# Editing a minibinder against a lipocalin-like protein

The target is a lipocalin-like domain-containing protein from Pseudomonadota.

Target sequence: MFLSKRYSIFIVSIVCLSQHVSASAIEQPSIAGSWVLESYKVEDQATHHFIPAMGEHPTGRVIFTQDHRINFVLTGDNRSKTATTDTEKAALLDSVIAYTGMWSLKENQWCTDVESAWNPKWVGTQQCREFHIHGNTLDVLTPWRQMPNWPGITRSIITFKKDI

Starting binder: NDDEDSPEDDEYDTIIRFRLHKVVAKSKDPELVALAKEALEFPDTEAYAEYIGEEEYVAFLRRLIEAAR

Folding the sequences together gives this model.
């Protein structure tokens, strides 16, 4: 008398293991690479008007290396090529944001341990920026804040495109 | 020092000073040019705000922002 035993549902277990492997393929976008500046704007929270922070056509690049180095350079629009007076030289300094260091990730921010900077006050500090990657676009944001004596709440938005 | 420790404050001071230099070089508004030249003699924009007073500084910034459009 042959009684068939209940078949175990071992096949279901194998299928579940396969699904776990497949589901783990979701990855966060990599910030590593070279990103060319597209725009640099200040946004007013109340009006949503934009002001070009460093003129209409600023230039710049940020590079994040795989070994966690960052180089950030941003130069304002229409910088004089023939500056000779102290005032003209000050205008050149007041139209640059530039720093280097070691980058790391913290949630939706990158943080830089600053080694060299255009502003000496940044050297030896950690500078963190919220960022969002969508396709080949990197948006870099500061928090909404009331700047000292500024008329209203603002944030900065720096937009980069991946360099091909 | 908490007043100087925000990197965003340094970034905004740079943005304001960039605009001040553009006003001095290019603006056709002689009063705005005079204010921008005066502001650039201070170590930062906060020091200038303390010098002229908050209401005058806010009015100055509104003119500066409008000139940027």
């Amino acid at each position: 008398m042959f009684l068939s035993k209940r078949y175990s549902i071992f096949i279901v277990s194998i299928v579940c293991l396969s699904q776990h492997v497949s589901a783990s393929a979701i990855e966060q976008p990599s910030i590593a690479g070279s990103w060319v500046l597209e725009s640099y704007k200040v946004e007013d929270q109340a009006t949503h008007h934009f002001i070009p922070a460093m003129g209409e056509h600023p230039t710049g690049r940020v590079i994040f290396t795989q070994d966690h180095r960052i180089n950030f350079v941003l130069t304002g629009d229409n910088r004089s090529k023939t500056a000779t007076t102290d005032t003209e030289k000050a205008a050149l300094l007041d139209s640059v944001i530039a720093y280097t260091g070691m980058w790391s990730l913290k949630e939706n921010q990158w943080c830089t341990d600053v080694e060299s900077a255009w502003n000496p006050k940044w050297v030896g500090t950690q500078q963190c920026r919220e960022f969002h990657i969508h396709g080949n676009t990197l948006d870099v944001l500061t928090p909404w804040r009331q700047m000292p004596n500024w008329p209203g709440i603002t944030r900065s938005i720096i937009t980069f495109k991946k360099d091909i | 020092n908490d007043d100087e420790d925000s990197p965003e404050d340094d970034e905004y001071d740079t943005i304001i000073r960039f605009r001040l230099h553009k006003v001095v070089a290019k603006s056709k508004d002689p009063e705005l040019v005079a204010l921008a030249k005066e502001a650039l003699e201070f170590p930062d924009t906060e020091a200038y705000a303390e010098y002229i007073g908050e209401e005058e500084y806010v009015a100055f910034l509104r003119r500066l922002i409008e000139a940027a459009r």

Every structure and outcome here is a computed prediction, and none has been tested in the lab.

## 1. Arg19His/Val58Asn/Arg69Gln

Does Arg19His/Val58Asn/Arg69Gln strengthen the binder's predicted hold on the target? The old residues only graze it: Arg19, in the binder's first helix, at target Pro52; Val58, in the fourth helix, at Asn149 and Pro151; and terminal Arg69 at His49.

Yes, predicted binding strengthens, and this variant becomes the reference, the best design so far. His19 hydrogen-bonds to the backbone of target Pro52 and Ala53, Asn58 makes no lasting contact, and Gln69 brushes target residues 49 to 51. Binder Lys22 loses its hydrogen bonds to the target. The histidine's bonds are a plausible source of the gain, but no edit is tested alone.

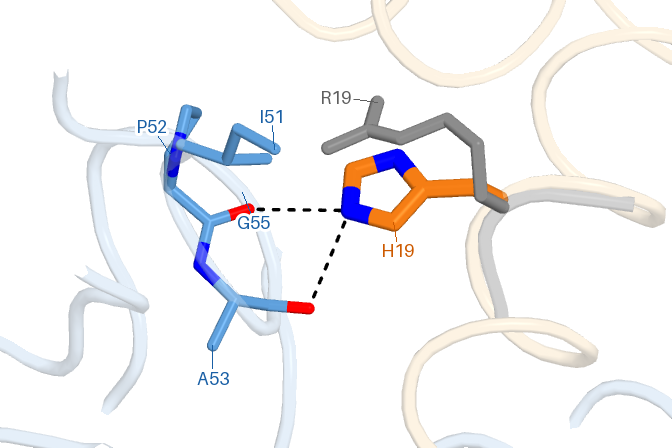
Arg19His beside target Pro52 and Ala53, with the old side chain gray, the new one orange and target residues blue. These views use one predicted model apiece and draw its polar contacts as dashes; some don't hold up in repeat predictions, and the text doesn't count them.

## 2. Glu8Gln

Is Glu8Gln predicted to be affinity-enhancing, affinity-reducing or neutral? Glu8, in the binder's first helix, forms a salt bridge with target Arg145.

Neutral, so the reference stays. Gln8 rests against target Thr142 and Arg145, while binder Ile16 loses touch with target Trp150. A polar side chain of the same length seems an adequate substitute for the charge.

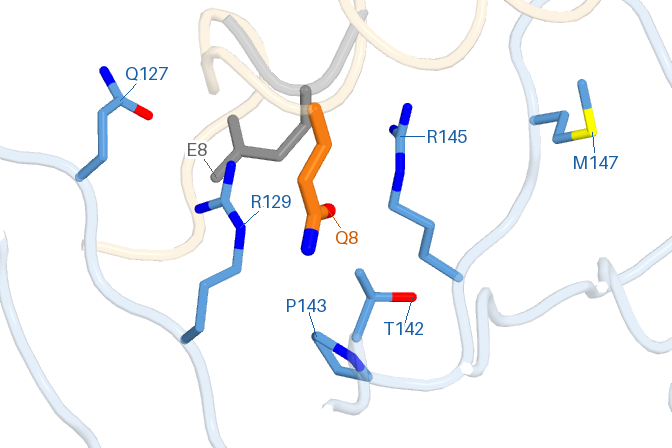
Glu8Gln near target Thr142 and Arg145.

## 3. Glu11Asn/Phe18Val/His21Phe

What does Glu11Asn/Phe18Val/His21Phe do to predicted affinity? All three sit in the binder's first helix. Glu11 hydrogen-bonds to target Tyr40 and pairs with Arg129. Phe18 lies against target Met54, Gly55, Gly76 and Ser95. His21 touches target Ala90 and Ala91 and hydrogen-bonds to Asp94.

It reduces it sharply, and the variant is dropped. The binder cannot be placed reliably, so its new contacts are unknown. Removing a charge, shrinking a large ring and giving up a hydrogen-bonding side chain could each contribute.

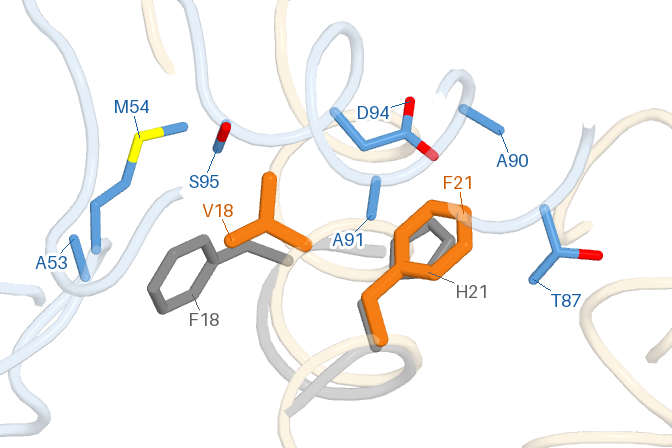
Phe18Val and His21Phe laid onto the earlier pose, near target Met54, Ala90, Asp94 and Ser95.

## 4. Ala49Val

Would swapping the reference for Ala49Val improve predicted binding? Ala49, in the binder's third helix, just reaches target Asn149.

No, it's a lateral change, and Ala49 stays. Valine makes fuller contact with Asn149, and binder Glu11 picks up target Ile97. Extra hydrocarbon beside a polar loop residue probably offers little.

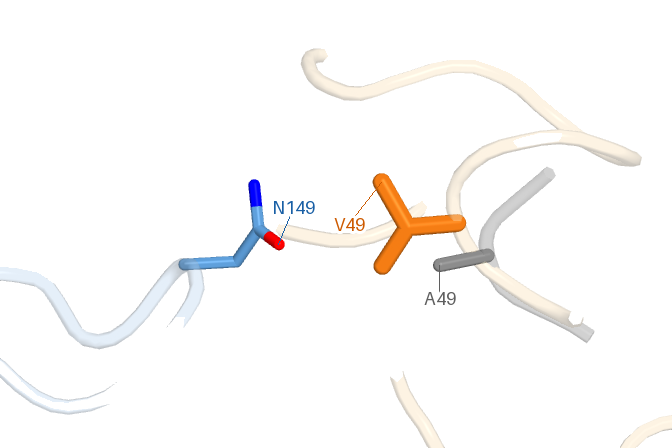
Ala49Val next to target Asn149.

## 5. Asp10Lys

Is Asp10Lys a predicted upgrade over the reference? Asp10, in the binder's first helix, touches and hydrogen-bonds to target Asn119.

No, it's a sideways move and is not kept. Lys10 leans on target Lys121 and Trp122 instead. Binder Glu11 gains a hydrogen bond to target Ser156, while binder Glu8 loses its salt bridge. These exchanges may roughly cancel.

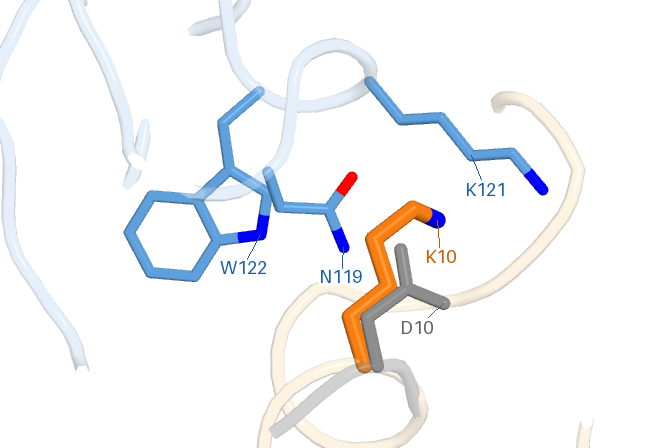
Asp10Lys among target Asn119, Lys121 and Trp122.

## 6. Asp9Arg

Up, down or flat: predicted binding after Asp9Arg? Asp9, in the binder's first helix, forms a salt bridge with target Arg145 and touches Met147 and Pro148.

Up, and Arg9 joins the reference. It keeps only the Met147 contact, so its own interactions don't explain the gain. Elsewhere, binder Asp10 and Glu11 add hydrogen bonds to target Trp122 and Ser156, and binder Ile16 reaches Asn149, though Ser6 and Tyr57 lose contacts. Perhaps a positive charge helps this very acidic stretch of the binder settle.

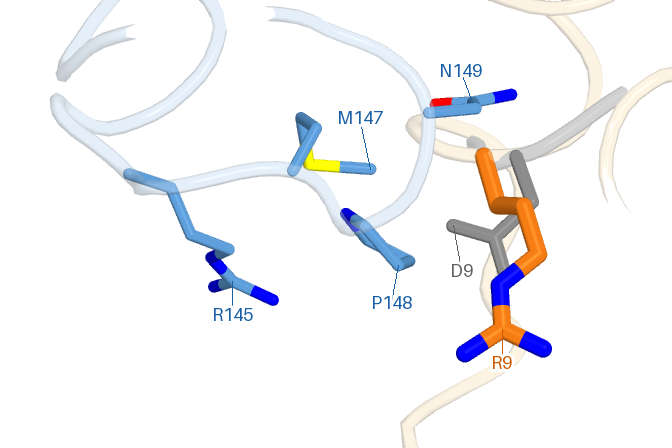
Asp9Arg beside target Arg145, Met147 and Pro148.

## 7. Ile16Val/Arg17Gly/Phe18Leu

Does Ile16Val/Arg17Gly/Phe18Leu tighten the modelled grip on the target? In the binder's first helix, Ile16 touches target Asn149 and Trp150, Arg17 forms a salt bridge with Asp94, and Phe18 covers Met54, Gly55, Gly76 and Ser95.

No, predicted binding gets much weaker, and the edits are discarded. No trustworthy bound arrangement emerges. Glycine removes the salt bridge and tends to destabilize helices, while the other edits trim hydrophobic bulk. As in trial 3, the ring at position 18 is gone, but its share of the damage is unknown.

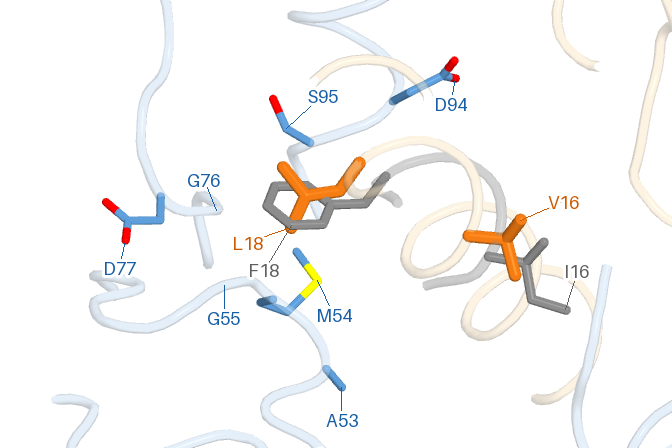
Phe18Leu and Ile16Val, shown with target Met54, Gly55, Gly76 and Ser95.

## 8. Pro7Ser

Should we expect Pro7Ser to enhance affinity, reduce it or be neutral? Pro7, near the start of the binder's first helix, skims target Trp122, Gln127 and Arg129.

The prediction is neutral, and proline stays. Ser7 touches Trp122 and hydrogen-bonds to Gln127 and Arg129. Such bonds may do little more than replace ones to water.

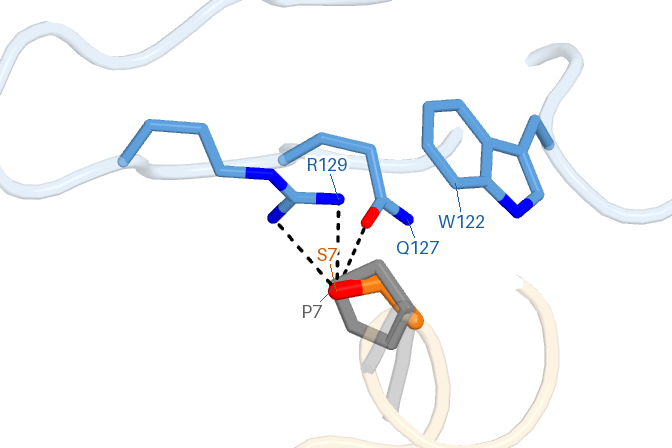
Pro7Ser facing target Trp122, Gln127 and Arg129.

## 9. Leu61Met

A basic question: what does Leu61Met do to computed affinity? Leu61, in the binder's fourth helix, sits against the target loop of Asn149, Trp150 and Pro151.

It raises it, and Met61 enters the reference. Methionine holds on to Trp150 and Pro151, while binder Tyr57 now touches Asn149 and hydrogen-bonds to its backbone. The flexible, unbranched side chain may fit the two rings while leaving room for the tyrosine.

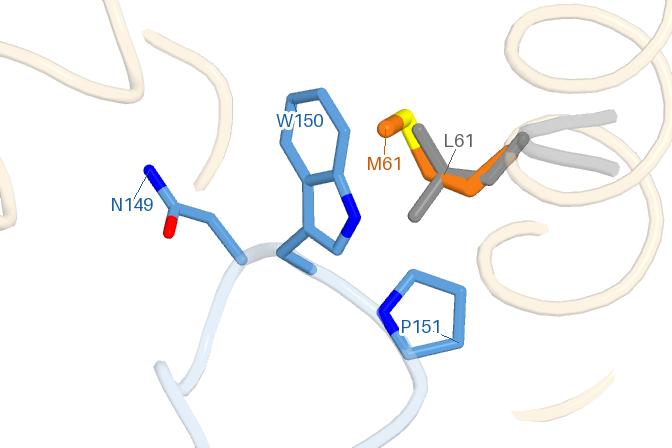
Leu61Met against target Asn149, Trp150 and Pro151.

## 10. Glu4Val

Would trading the reference for Glu4Val give a better predicted binder? Glu4, in the binder's N-terminal loop, has no consistent partner on the target.

No, the change is lateral, and the reference stands. Val4 reaches target Pro148, but this small hydrophobic contact from a probably mobile tail seems insufficient by itself.

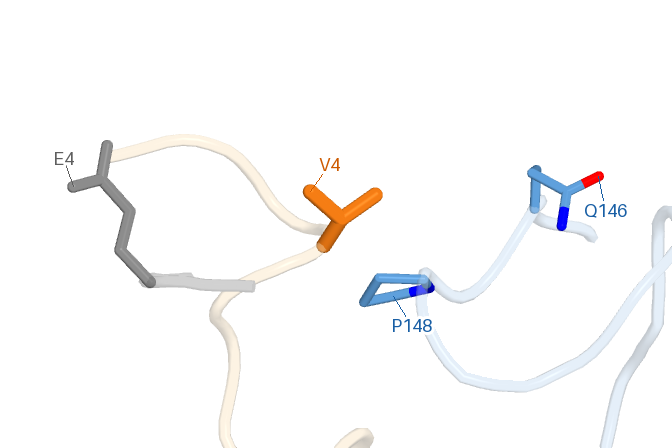
Glu4Val near target Gln146 and Pro148, with the old binder laid onto the new pose.

## 11. Asp2Thr/Tyr12His/Thr45Ile

Is Asp2Thr/Tyr12His/Thr45Ile an upgrade for predicted binding? Asp2, in the binder's tail, has no regular contact. Tyr12, in the first helix, nestles against target Val42, Met147 and Trp150 and hydrogen-bonds to Thr154. Thr45, in the third helix, hydrogen-bonds to target Asn149.

No, it's a downgrade and is set aside. Thr2 stays free, His12 retains only Met147 and Trp150, and Ile45 touches Asn149 without a hydrogen bond. Binder Glu11 also loses its bonds to target Tyr40 and Ser156, despite new contacts along that helix. Histidine may be too short to replace tyrosine here, though the edits can't be separated.

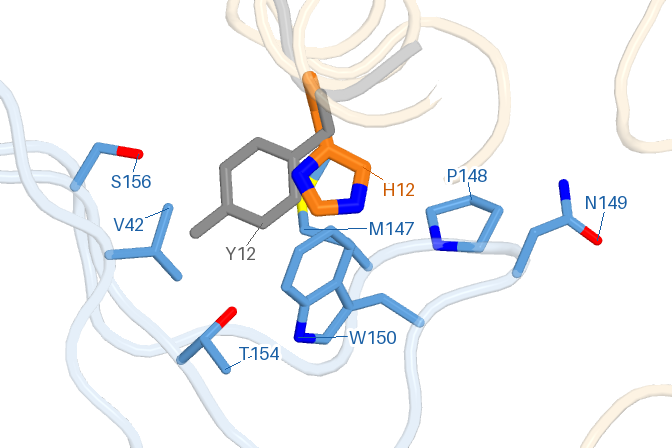
Tyr12His amid target Val42, Met147, Trp150 and Thr154.

## 12. Lys37Arg

Does predicted binding go up, go down or stay flat after Lys37Arg? Lys37, in the binder's second helix, doesn't engage the target.

Flat, so lysine remains. Arg37 finds no partner either, as might be expected of a charge-preserving swap away from the interface.

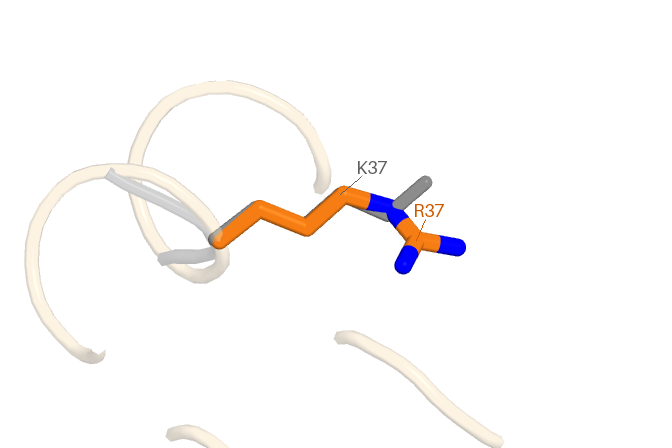
Lys37Arg, with no target residue close enough to draw.

## 13. Glu8Asp/Arg9Met/Ile15Lys

Is Glu8Asp/Arg9Met/Ile15Lys expected to strengthen the binder's hold? Along the binder's first helix, Glu8 pairs with target Arg145 and touches Met147, Arg9 now rests by Pro148, and Ile15 tucks against Tyr40, Ala53 and Trp150.

No, predicted binding gets far weaker, and the reference is unchanged. Asp8 only brushes target Arg129, and Met9 keeps Pro148. Lys15 retains Tyr40 and Ala53 and hydrogen-bonds to Ser156, but loses Trp150. Binder Glu11 again gives up Tyr40 and Ser156. A charge in isoleucine's hydrophobic site is a likely culprit, although the other edits may contribute.

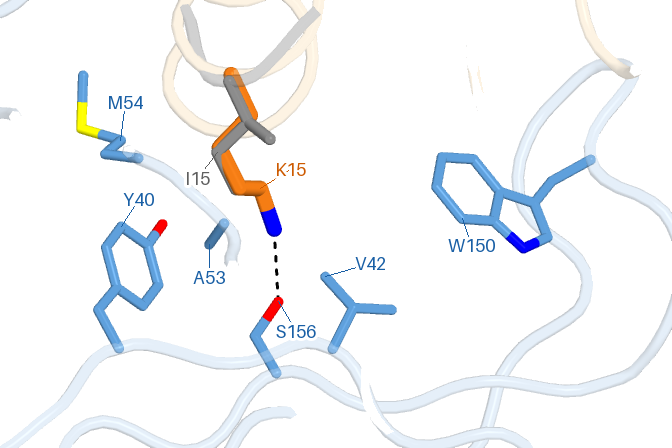
Ile15Lys among target Tyr40, Ala53, Trp150 and Ser156.

## 14. Pro7Phe

How does Pro7Phe classify for predicted affinity: enhancing, reducing or neutral? Binder Pro7 currently lies against target Trp122 and Gln127.

Neutral, and it is not adopted here. Phe7 keeps both contacts and adds target Thr125, while binder Asp10 forms a salt bridge with target Lys121. With proline, serine and phenylalanine faring alike, this site appears roomy.

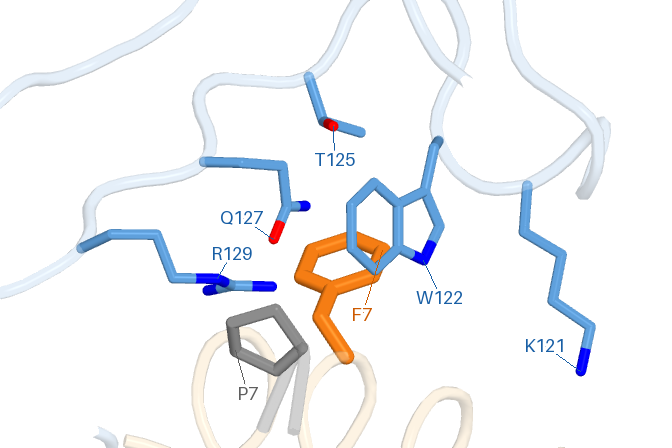
Pro7Phe beside target Trp122, Thr125 and Gln127.

## 15. Asp5Pro

What does Asp5Pro do to modelled affinity? Asp5, in the binder's N-terminal loop, forms a salt bridge with target Arg145.

It leaves it about the same, and Asp5 stays. Pro5 has no persistent contact. The lost bridge may matter little because the tail is flexible and binder Glu8 also pairs with Arg145.

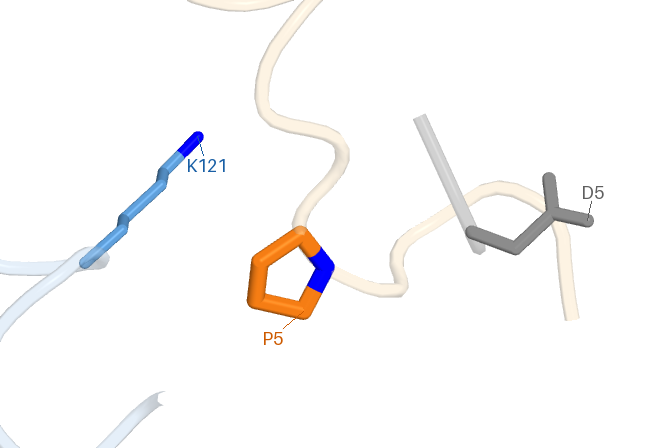
Asp5Pro near target Lys121, with the old binder laid onto the new pose.

## 16. Pro7Phe/Phe18Tyr/His21Arg

Would moving to Pro7Phe/Phe18Tyr/His21Arg improve predicted binding? Binder Pro7 touches target Trp122 and Gln127, Phe18 covers Met54, Gly55, Gly76 and Ser95, and His21 sits by Ala90 and Ala91, hydrogen-bonded to Asp94.

No, it's a lateral step, and the reference holds. Phe7 again adds Thr125. Tyr18 occupies much the same patch and hydrogen-bonds to the backbone of target Met54 and Asp77. Arg21 forms a salt bridge with Asp94, while binder Glu11 loses its bridge to Arg129. Keeping a ring at 18 and a partner for Asp94 at 21 may be why this combination is tolerated.

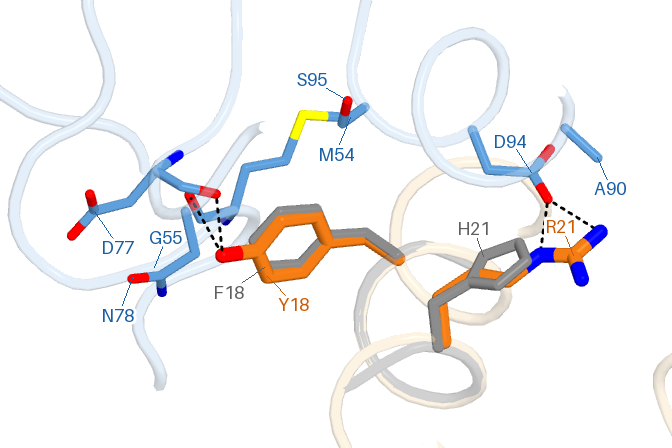
Phe18Tyr and His21Arg near target Met54, Asp77, Ala90 and Asp94.

## 17. Glu4Val/Pro7Phe

Is Glu4Val/Pro7Phe an upgrade over the reference in predicted binding? Binder Glu4 has no fixed partner, and Pro7 touches target Trp122 and Gln127. Each edit was neutral alone.

Yes, it's an upgrade, and both edits enter the reference. Val4 now lies against target Arg145, Met147 and Pro148, and Phe7 against Trp122, Gln127 and Arg129. Binder Tyr12 gains a hydrogen bond to the backbone of target Ser156, binder Ile15 reaches Val42, and binder Glu46 reaches Pro148. The two hydrophobic groups may together steady the N-terminal end in a way neither manages alone.

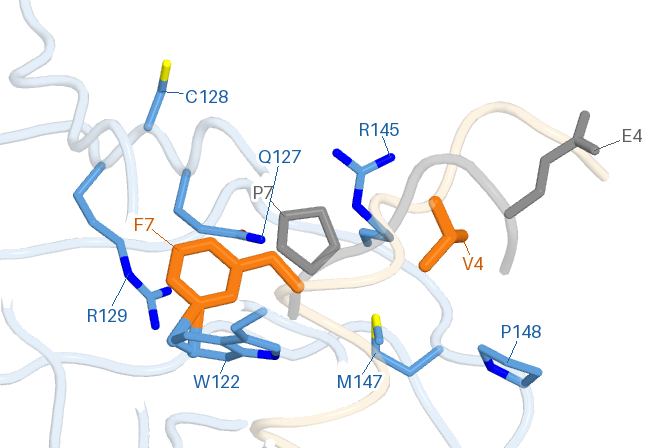
Pro7Phe and Glu4Val with target Trp122, Gln127, Arg129, Arg145, Met147 and Pro148.

## 18. Ser6Glu/Lys28Asp/Ala47Asp

Up, down or flat: computed binding after Ser6Glu/Lys28Asp/Ala47Asp? Ser6 in the binder's first helix, Lys28 in a loop and Ala47 in the third helix all lack stable contact with the target.

Flat, and none is kept. Glu6 forms a salt bridge with target Lys121, both aspartates remain unengaged, and binder Tyr12 loses its backbone bond to target Ser156. The new bridge may be too peripheral to count.

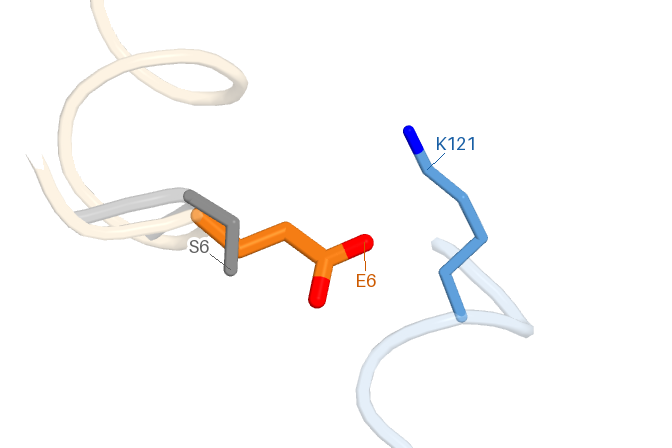
Ser6Glu beside target Lys121.

## 19. Ser6Glu

Does Ser6Glu alone strengthen the predicted hold? Binder Ser6 has no lasting contact in the reference.

No, predicted binding stays roughly where it was, and serine remains. This time Glu6 finds no partner, suggesting that the bridge to target Lys121 is easily lost.

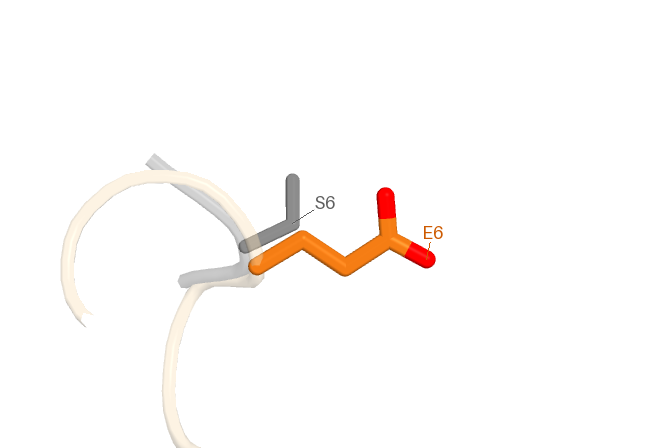
Ser6Glu, with no target residue near enough to show.

## What this target wants from a binder

The best design is the one from trial 17, carrying Glu4Val/Pro7Phe/Asp9Arg/Arg19His/Val58Asn/Leu61Met/Arg69Gln. It is predicted to bind far better than the start, with a confidently modelled interface.

Final binder: NDDVDSFERDEYDTIIRFHLHKVVAKSKDPELVALAKEALEFPDTEAYAEYIGEEEYNAFMRRLIEAAQ

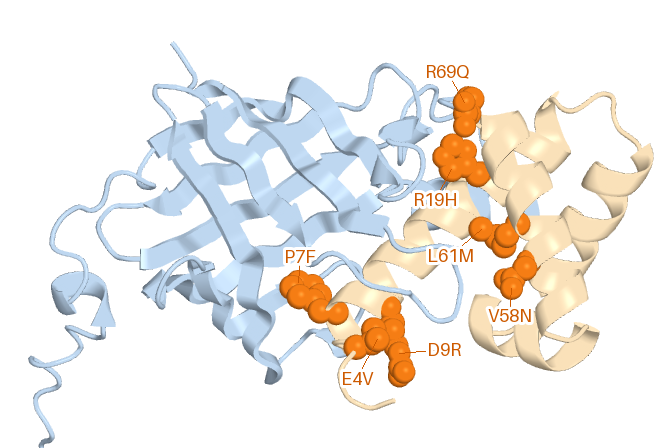
The final complex, with the target pale blue, the binder pale orange and the side chains that differ from the start as orange spheres.

The predictions favor an interface carried by the binder's first helix. Glu11 supplies an acid for target Tyr40, Arg129 and Ser156. Tyr12 lays a ring against Val42, Met147 and Trp150, with a hydrogen bond to Thr154. Ile15 and Ile16 add hydrophobic bulk around target Trp150. Position 18 appears to want an aromatic ring over the target's Met54 and Gly55, with Phe or Tyr acceptable. His19 offers hydrogen bonds to the target's backbone, while Arg17 and His21 (or Arg21) engage Asp94.

Around the target's Asn149 to Pro151 loop, the predictions favor Met over Leu at binder position 61, supported by Ile65 and by hydrogen bonds from Thr45 and Tyr57. Near the N-terminus, they favor Arg over Asp at 9, and Val4 together with Phe7.

Extra peripheral salt bridges and edits away from the interface bring no predicted benefit. What to avoid is disturbing the middle of the first helix: shrinking residues 11, 12, 16 or 18, or placing lysine at 15, glycine at 17 or phenylalanine at 21. Each of these appears only alongside other edits, so the warning is firmer for the region than for any single position.